Minibinder variants against a bacterial glutathione peroxidase

The starting design was a helical minibinder of 94 residues, modelled against a bacterial glutathione peroxidase.

Target sequence: MSEEQKNDLPPDHLSVNPRSEHFNAEVLQRGVGIKFKDRVRTDIEEYSISEGWVRVQAGKTVDRKGQPLTIKLTGPVEAWYEDLGDNPPVAKKEG

Starting design: HELSKKEIIEMLKESLNFIKERALVVNKMKLSFIEKIEKLISELEEFLKKKGASKAIIRLFANTMYYYAAAYVISPKAGREAEKEFKEFLKRLQ

Folding the sequences together gives this model.
């Protein structure tokens, strides 16, 4: 039996924002691929699979405190670890 | 290769120190506000690449530091506040 198979899916909710309780360096360092509305995206800063949304950068803008401005987009989200090769397990909403 | 929690914390500290020190030079350049932030992040990425970090690790630290870099371009006060918030962030990681 193999113990290395138990963490094959990214979490339901993940953020690169250090102020978020959903920031997770151990997860993020593996690389997380994200598909939103059937397109692979590389500009996603936060997602929730169960709630069906992502936050993407709103261009090259920041607020007055230097925080990136983001836009919330609603739609289906899928995520996988980039370190698992060609056909990784995909986290997606059941249903 | 994967980094331990201790290694992640140390590289986060090195990354912020790098941004802080480079901002002293970059702020004097004839660049727009956004161009200064982008230059700081680009230079950080090269620094991490030279240290042998993987693409995923470079992306992790660049994305994380993007939330702090603008403060060092805005003002010394904003930079000090960002550094205080960064220290609280590190405590949450430990």

The binder's third helix supplied much of the interface. Its Leu60 lay against target Phe23, Ala25, Leu28 and Gln29, while its Thr64, Tyr67 and Tyr68 gathered around target Pro18. The fourth helix also met the target loop carrying Pro18 and Phe23, and the second reached another target loop at Lys60 and Val62.

Nothing here was measured: all structures and effects on binding are a model's predictions, best read as plausible guesses.

1. The first design put aspartate in place of Arg59, a third-helix residue that formed a salt bridge with target Glu82. This was predicted to impair binding severely, and the binder could no longer be placed with confidence. Replacing an attractive charge pair with two neighbouring carboxylates was the likely cause. Arginine stayed.

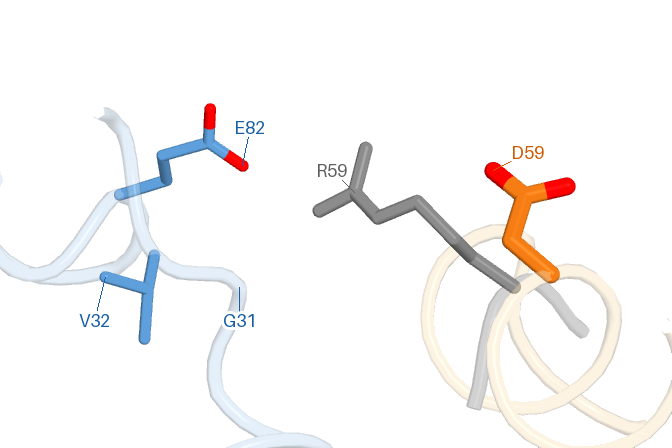
Aspartate (orange) in place of binder Arg59 (gray), with target Gly31, Val32 and Glu82 in blue. These views use one predicted model apiece and draw its polar contacts as dashes; some don't hold up in repeat predictions, and the text doesn't count them.

2. On the fourth helix, Phe89 rested against target Pro18 and Phe23. With tyrosine in place of Phe89, predicted binding was greatly impaired relative to the start, and no reliable arrangement of the complex emerged. Tyrosine adds only a hydroxyl, so this nonpolar contact may have lacked the room or the hydrogen-bonding partner that the group needs.

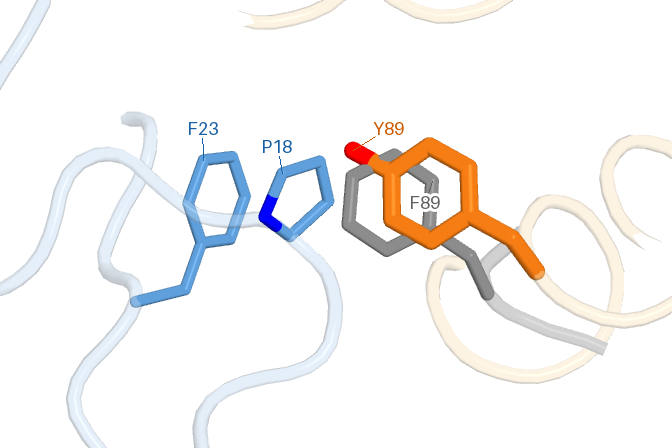
Tyrosine in place of binder Phe89, beside target Pro18 and Phe23.

3. Next came isoleucine in place of Arg92, which reached from the fourth helix to hydrogen-bond with the backbone of target Pro18. The change was predicted to impair binding sharply and left the binder's position uncertain. A short, branched hydrocarbon cannot donate that bond, which may account for the loss. The starting design remained the best so far.

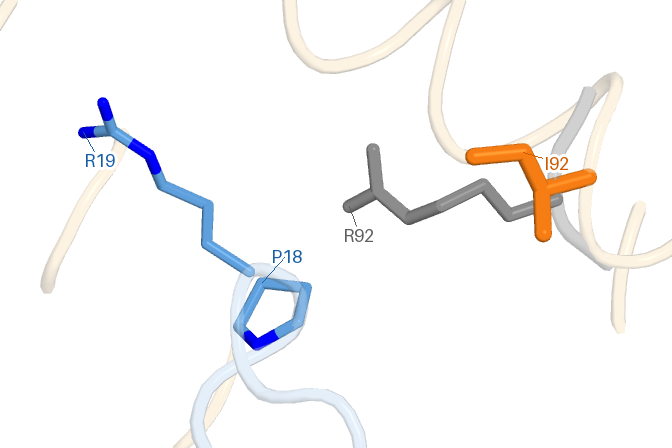
Isoleucine in place of binder Arg92, near target Pro18 and Arg19.

4. Proline went in place of Ala70, a third-helix residue touching target Gly66. This was predicted to improve binding, and the design became the best so far. Pro70 kept the contact with target Gly66 and added one with Val62. Although proline often disrupts helices, here its compact ring seemed to fit the target loop more fully than a methyl group had.

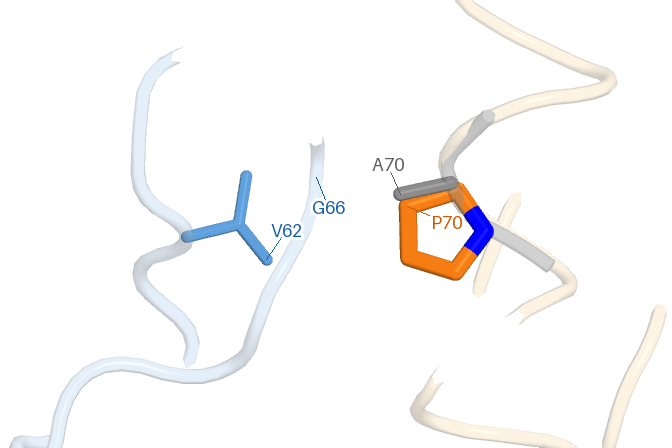
Proline in place of binder Ala70, with target Val62 and Gly66.

5. The same position then received tyrosine in place of Pro70, whose ring lay against target Val62 and Gly66. Predicted binding was impaired, so proline was carried forward. The tyrosine touched target Gly66 and Gln67 but missed Val62, suggesting that a large aromatic group matched this part of the loop less well than a compact one.

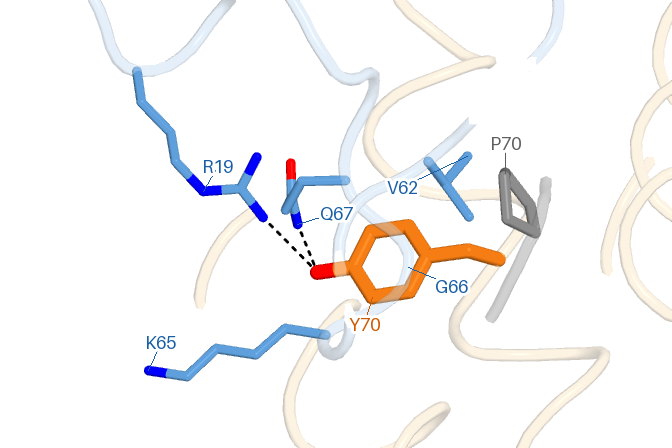
Tyrosine in place of binder Pro70, with target Arg19, Val62, Lys65, Gly66 and Gln67.

6. Tyr67, on the third helix, contacted target Val16, Asn17, Pro18 and Pro68, with a hydrogen bond to Glu45 and a backbone hydrogen bond to Gln67. Serine in place of Tyr67 was predicted to impair binding and was not kept. It retained only the contact with target Pro18, while adding a backbone hydrogen bond to Arg19. Serine probably offered too little nonpolar surface to cover this patch.

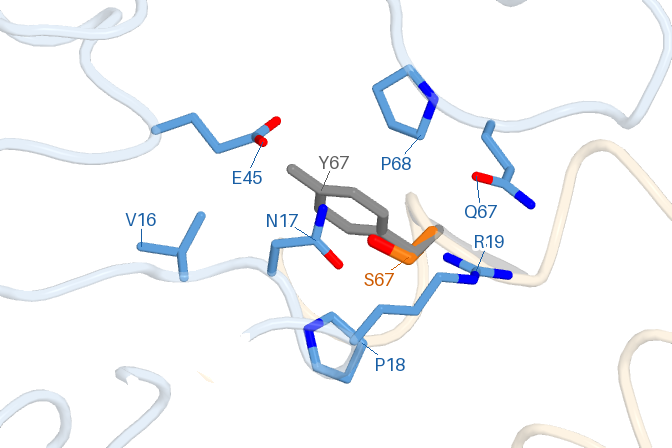
Serine in place of binder Tyr67, among target residues including Val16, Pro18, Glu45 and Pro68.

7. This design carried arginine in place of Tyr66, which leaned from the third helix onto target Pro68. The change was predicted to improve binding and joined Pro70 in the best design so far. Arg66 itself only grazed target Gly66 and Pro68, but other contacts moved. Binder Phe33 shifted from target Val62 to Gly66, binder Ile34 shifted from target Lys60 to Val62, binder Ile74 reached target Lys65, and binder Tyr67 left target Val16. The benefit may have come from this resettling along the loop.

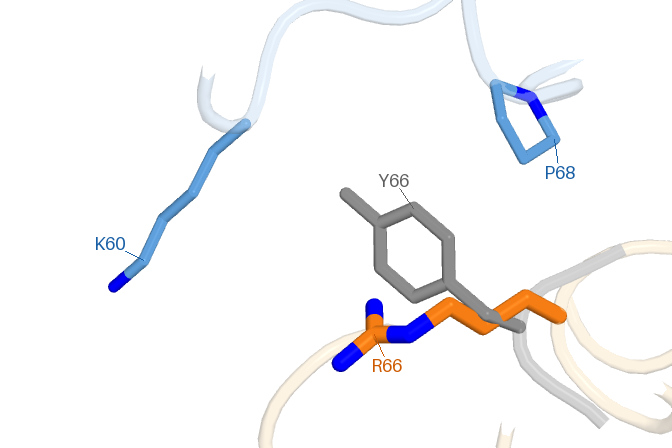
Arginine in place of binder Tyr66, with target Lys60 and Pro68.

8. On the second helix, leucine was tried in place of Ile34, now in contact with target Val62. Predicted binding was essentially unchanged, and isoleucine stayed. The leucine merely brushed target Lys60 and Val62, so close packing at this position appeared to matter little.

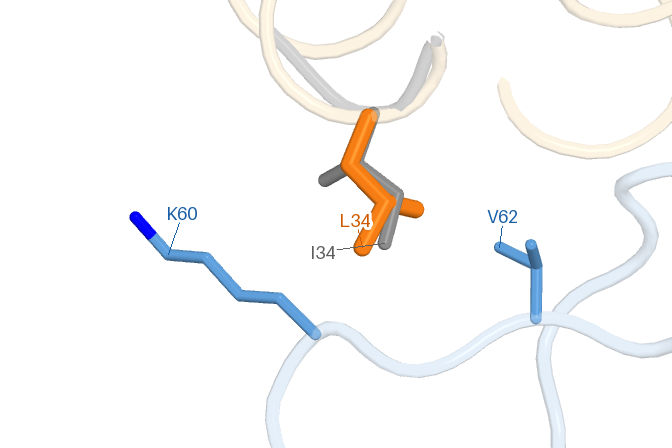
Leucine in place of binder Ile34, near target Lys60 and Val62.

9. Glu2, in the binder's opening loop, made only glancing contact with target Gln29. Arginine in place of Glu2 was predicted to leave binding about the same and was not adopted. It formed a salt bridge with target Asp83 but also lay against the positively charged target Arg30, and binder Glu38 lost its packing against target Lys60. Attraction and repulsion may have roughly cancelled.

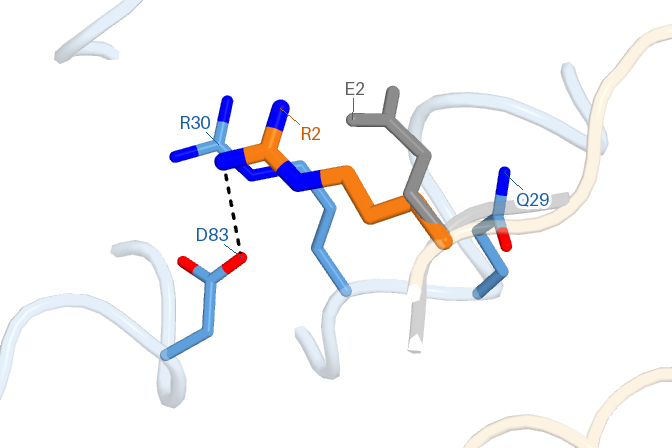
Arginine in place of binder Glu2, with target Gln29, Arg30 and Asp83.

10. Phenylalanine went in place of Leu60, the third-helix residue nestled among target Phe23, Ala25, Leu28 and Gln29. The prediction showed no clear effect on binding, and leucine was retained. The ring met the same target residues. Elsewhere, binder Phe33 regained target Val62, and binder Tyr67 took over from binder Asn63 against target Val16. The patch apparently accepted either hydrophobic side chain without rewarding the extra size.

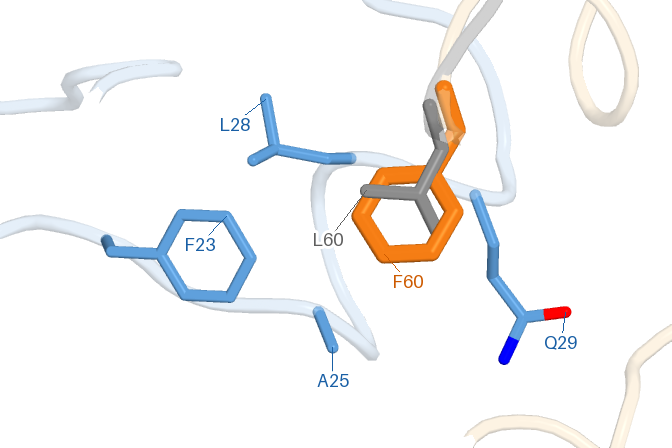
Phenylalanine in place of binder Leu60, with target Phe23, Ala25, Leu28 and Gln29.

11. At the binder's amino terminus, asparagine stood in place of His1, which scarcely reached target Gln29. Binding was predicted to stay much as it was, and the change was set aside. Asparagine made equally faint contact, consistent with a chain end that contributed little.

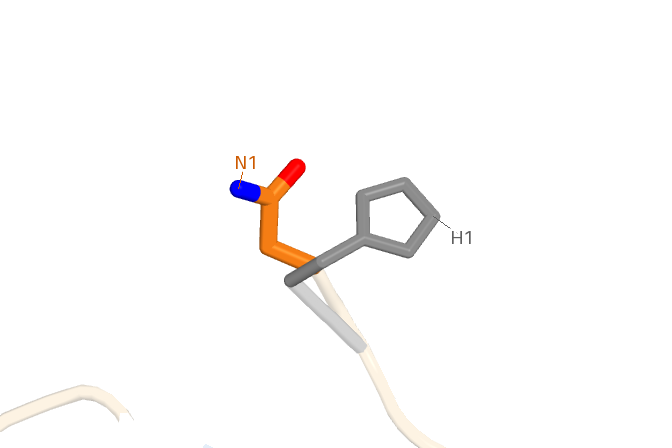
Asparagine in place of binder His1, with no target residue near enough to show.

12. The third helix's Tyr68 lay against target Pro18. Leucine in place of Tyr68 was predicted to impair binding heavily. The leucine only skimmed target Arg19, and binder Arg92, Leu93 and Glu38 lost their respective hydrogen bond to target Pro18 and packing against Phe23 and Lys60. New contacts from binder Phe33 to target Val62, and from binder Tyr67 to target Val16 and Arg19, did not compensate. Tyr68 may have helped seat the fourth helix as well as covering the proline.

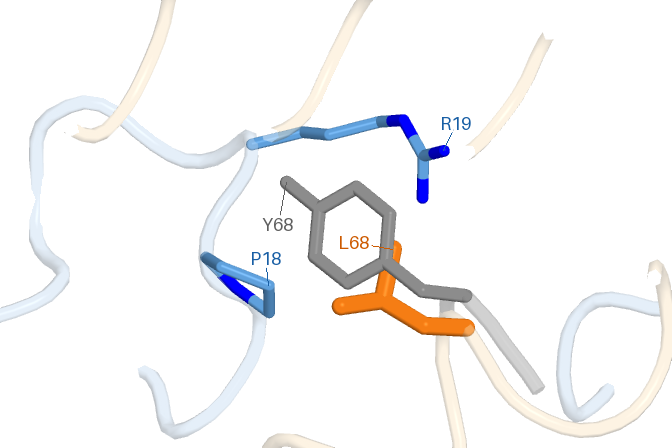
Leucine in place of binder Tyr68, beside target Pro18 and Arg19.

13. With the tyrosine back against target Pro18, the next change was arginine in place of Tyr68. Predicted binding again fell far below that of the best design so far. Arginine did reach target Pro18, and binder Phe33 gained target Val62, but binder Arg92 once more lost its hydrogen bond. Touching the proline was evidently insufficient, and both replacements pointed to a need for tyrosine's flat, rigid shape.

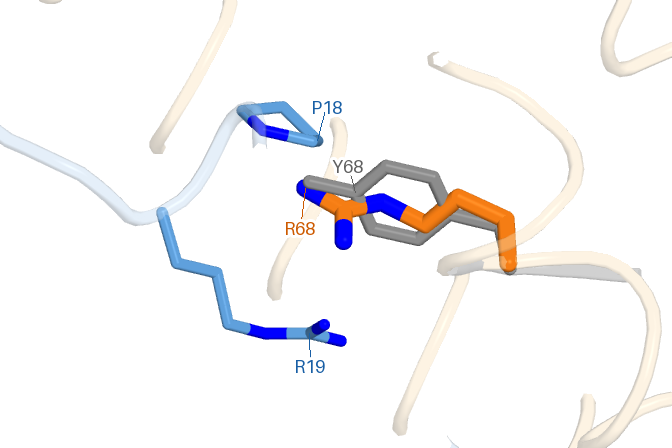
Arginine in place of binder Tyr68, beside target Pro18 and Arg19.

14. Histidine was put in place of Ile8, a first-helix residue resting on target Ala25. A large impairment of binding was predicted, and isoleucine stayed. The histidine still touched target Ala25, and binder Phe33 picked up target Val62, so the contacts did not explain the result. Possibly a polar ring fitted poorly where an aliphatic side chain had been.

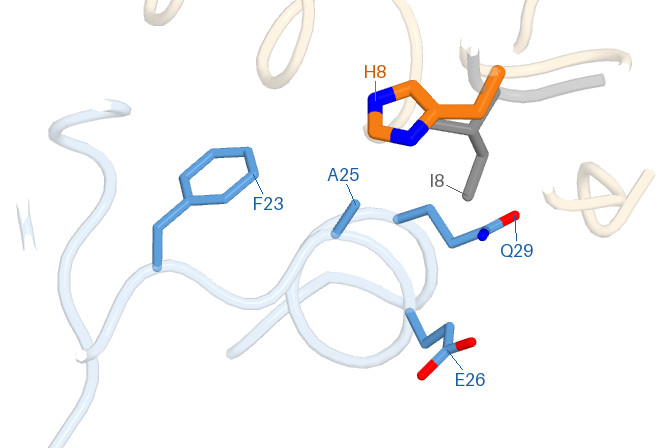
Histidine in place of binder Ile8, with target Phe23, Ala25, Glu26 and Gln29.

15. Ile57, on the third helix, sat against target Gln29. With valine in place of Ile57, predicted binding hardly moved, and the best design so far stood. The shorter side chain nearly lost touch with target Gln29, and binder Glu38 no longer packed against target Lys60. Neither contact seemed to be worth much.

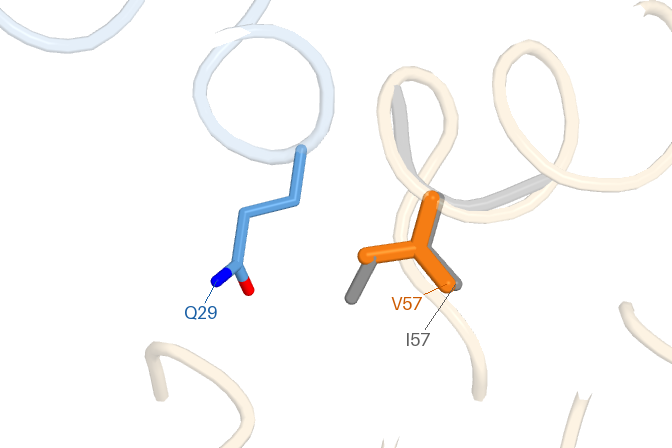
Valine in place of binder Ile57, next to target Gln29.

16. Another design had glutamine in place of Ile57, again altering the contact with target Gln29. This was predicted to improve binding, and Gln57 was carried forward with Arg66 and Pro70. The glutamine preserved the packing against target Gln29 and added a hydrogen bond to it. An amide can both donate and accept such bonds, which probably made it a better partner for another amide than either hydrocarbon had been.

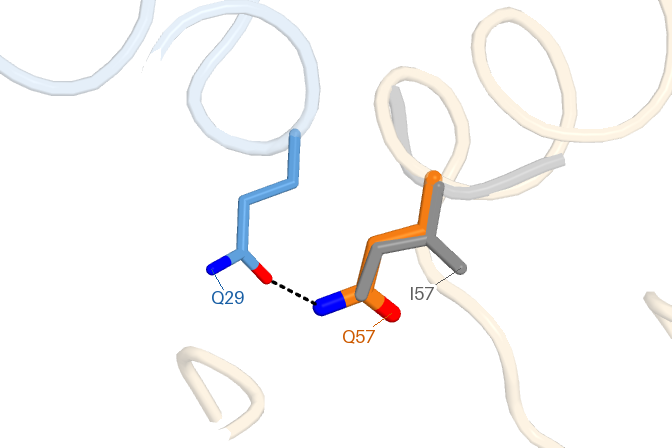
Glutamine in place of binder Ile57, next to target Gln29.

17. Leucine was tried in place of Phe89, the fourth-helix contact with target Pro18 and Phe23. It was predicted neither to improve nor to impair binding appreciably, and phenylalanine remained. Leucine kept both partners, although binder Asn63 lost target Val16. Together with the tyrosine result, this suggested that the position needed a nonpolar side chain but not necessarily an aromatic one.

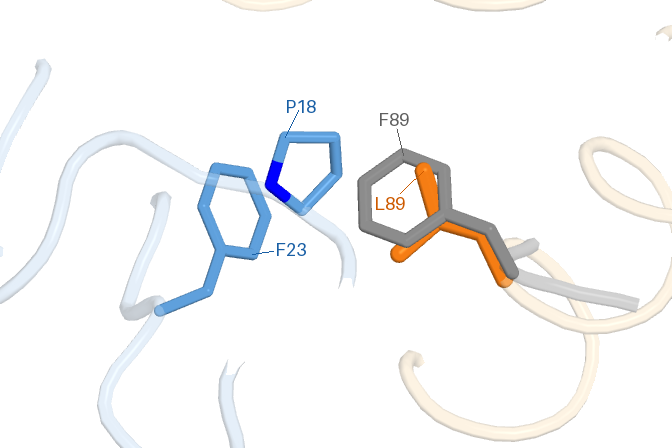
Leucine in place of binder Phe89, with target Pro18 and Phe23.

18. On the first helix, Lys5 was just within reach of target Glu26. Arginine in place of Lys5 left predicted binding about level and was not retained. It lay against target Glu26 and formed a salt bridge with it. Charged groups must shed water to pair, a cost that may have offset the gain.

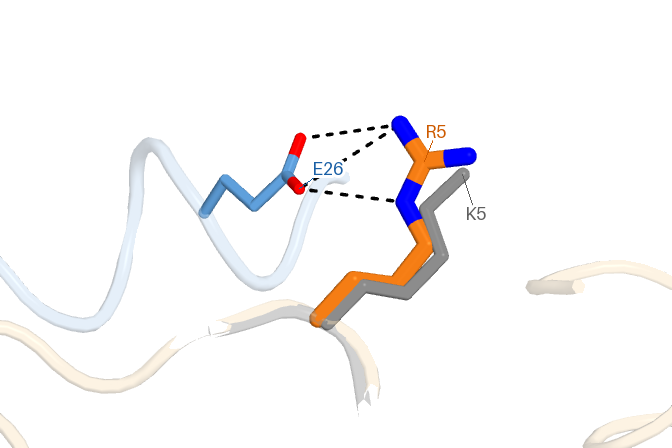
Arginine in place of binder Lys5, near target Glu26.

19. Leucine went in place of Tyr67, which in the best design so far touched target Val16, Asn17, Pro18 and Pro68 and had its hydrogen bonds to Glu45 and Gln67. Binding was predicted to be about the same, and tyrosine stayed. Leucine met target Pro18 and Arg19 and kept the backbone hydrogen bond to Gln67, to which binder Arg66 added another. Binder Asn63 lost target Val16, and binder Tyr68 lost target Pro18. Compared with serine earlier, leucine perhaps supplied enough nonpolar bulk, and the bond to target Glu45 appeared dispensable.

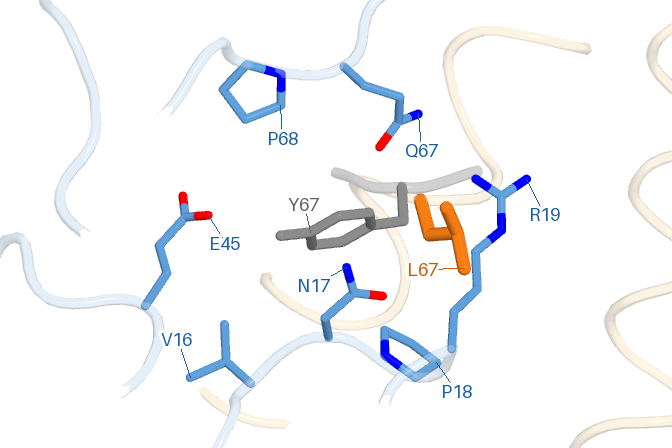
Leucine in place of binder Tyr67, among target residues including Pro18, Arg19, Glu45 and Gln67.

The best overall was design 16, with glutamine in place of Ile57, arginine in place of Tyr66 and proline in place of Ala70. Together these changes were predicted to improve binding greatly over the start, and the interface was modelled with confidence.

Final design: HELSKKEIIEMLKESLNFIKERALVVNKMKLSFIEKIEKLISELEEFLKKKGASKAQIRLFANTMRYYAPAYVISPKAGREAEKEFKEFLKRLQ

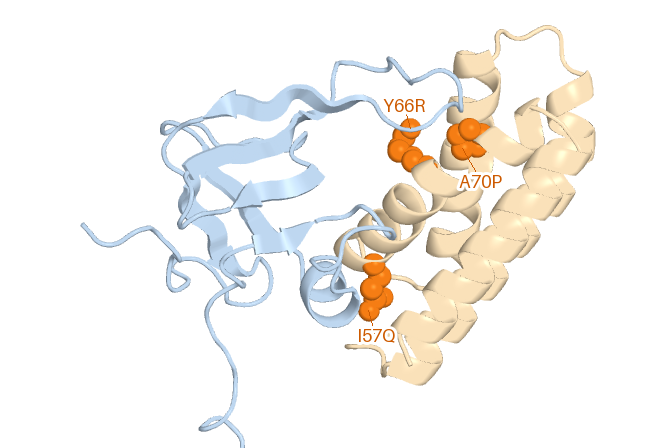
The final complex, with the target in pale blue, the binder in pale orange and the side chains that differ from the start as orange spheres.

For this target, the predictions favored nonpolar cover over Pro18, Phe23 and the helix running from Ala25. On the binder, that meant leucine or phenylalanine at positions 60 and 89, tyrosine or leucine at 67, tyrosine at 68 and isoleucine at 8. Around these they favored specific polar partners: binder Arg59 for target Glu82, binder Arg92 for the backbone of target Pro18, and binder Gln57 for target Gln29. Against the target loop around Gly66, they preferred a compact proline at binder position 70 and arginine over tyrosine at 66.

The predictions argued against reversing the charge at binder position 59, putting a hydrocarbon at 92, introducing polar groups at 8 or 89, shrinking 67 to serine, placing a bulky ring at 70, or trading Tyr68 for leucine or arginine. Extra salt bridges near the binder's amino terminus brought no predicted gain in binding.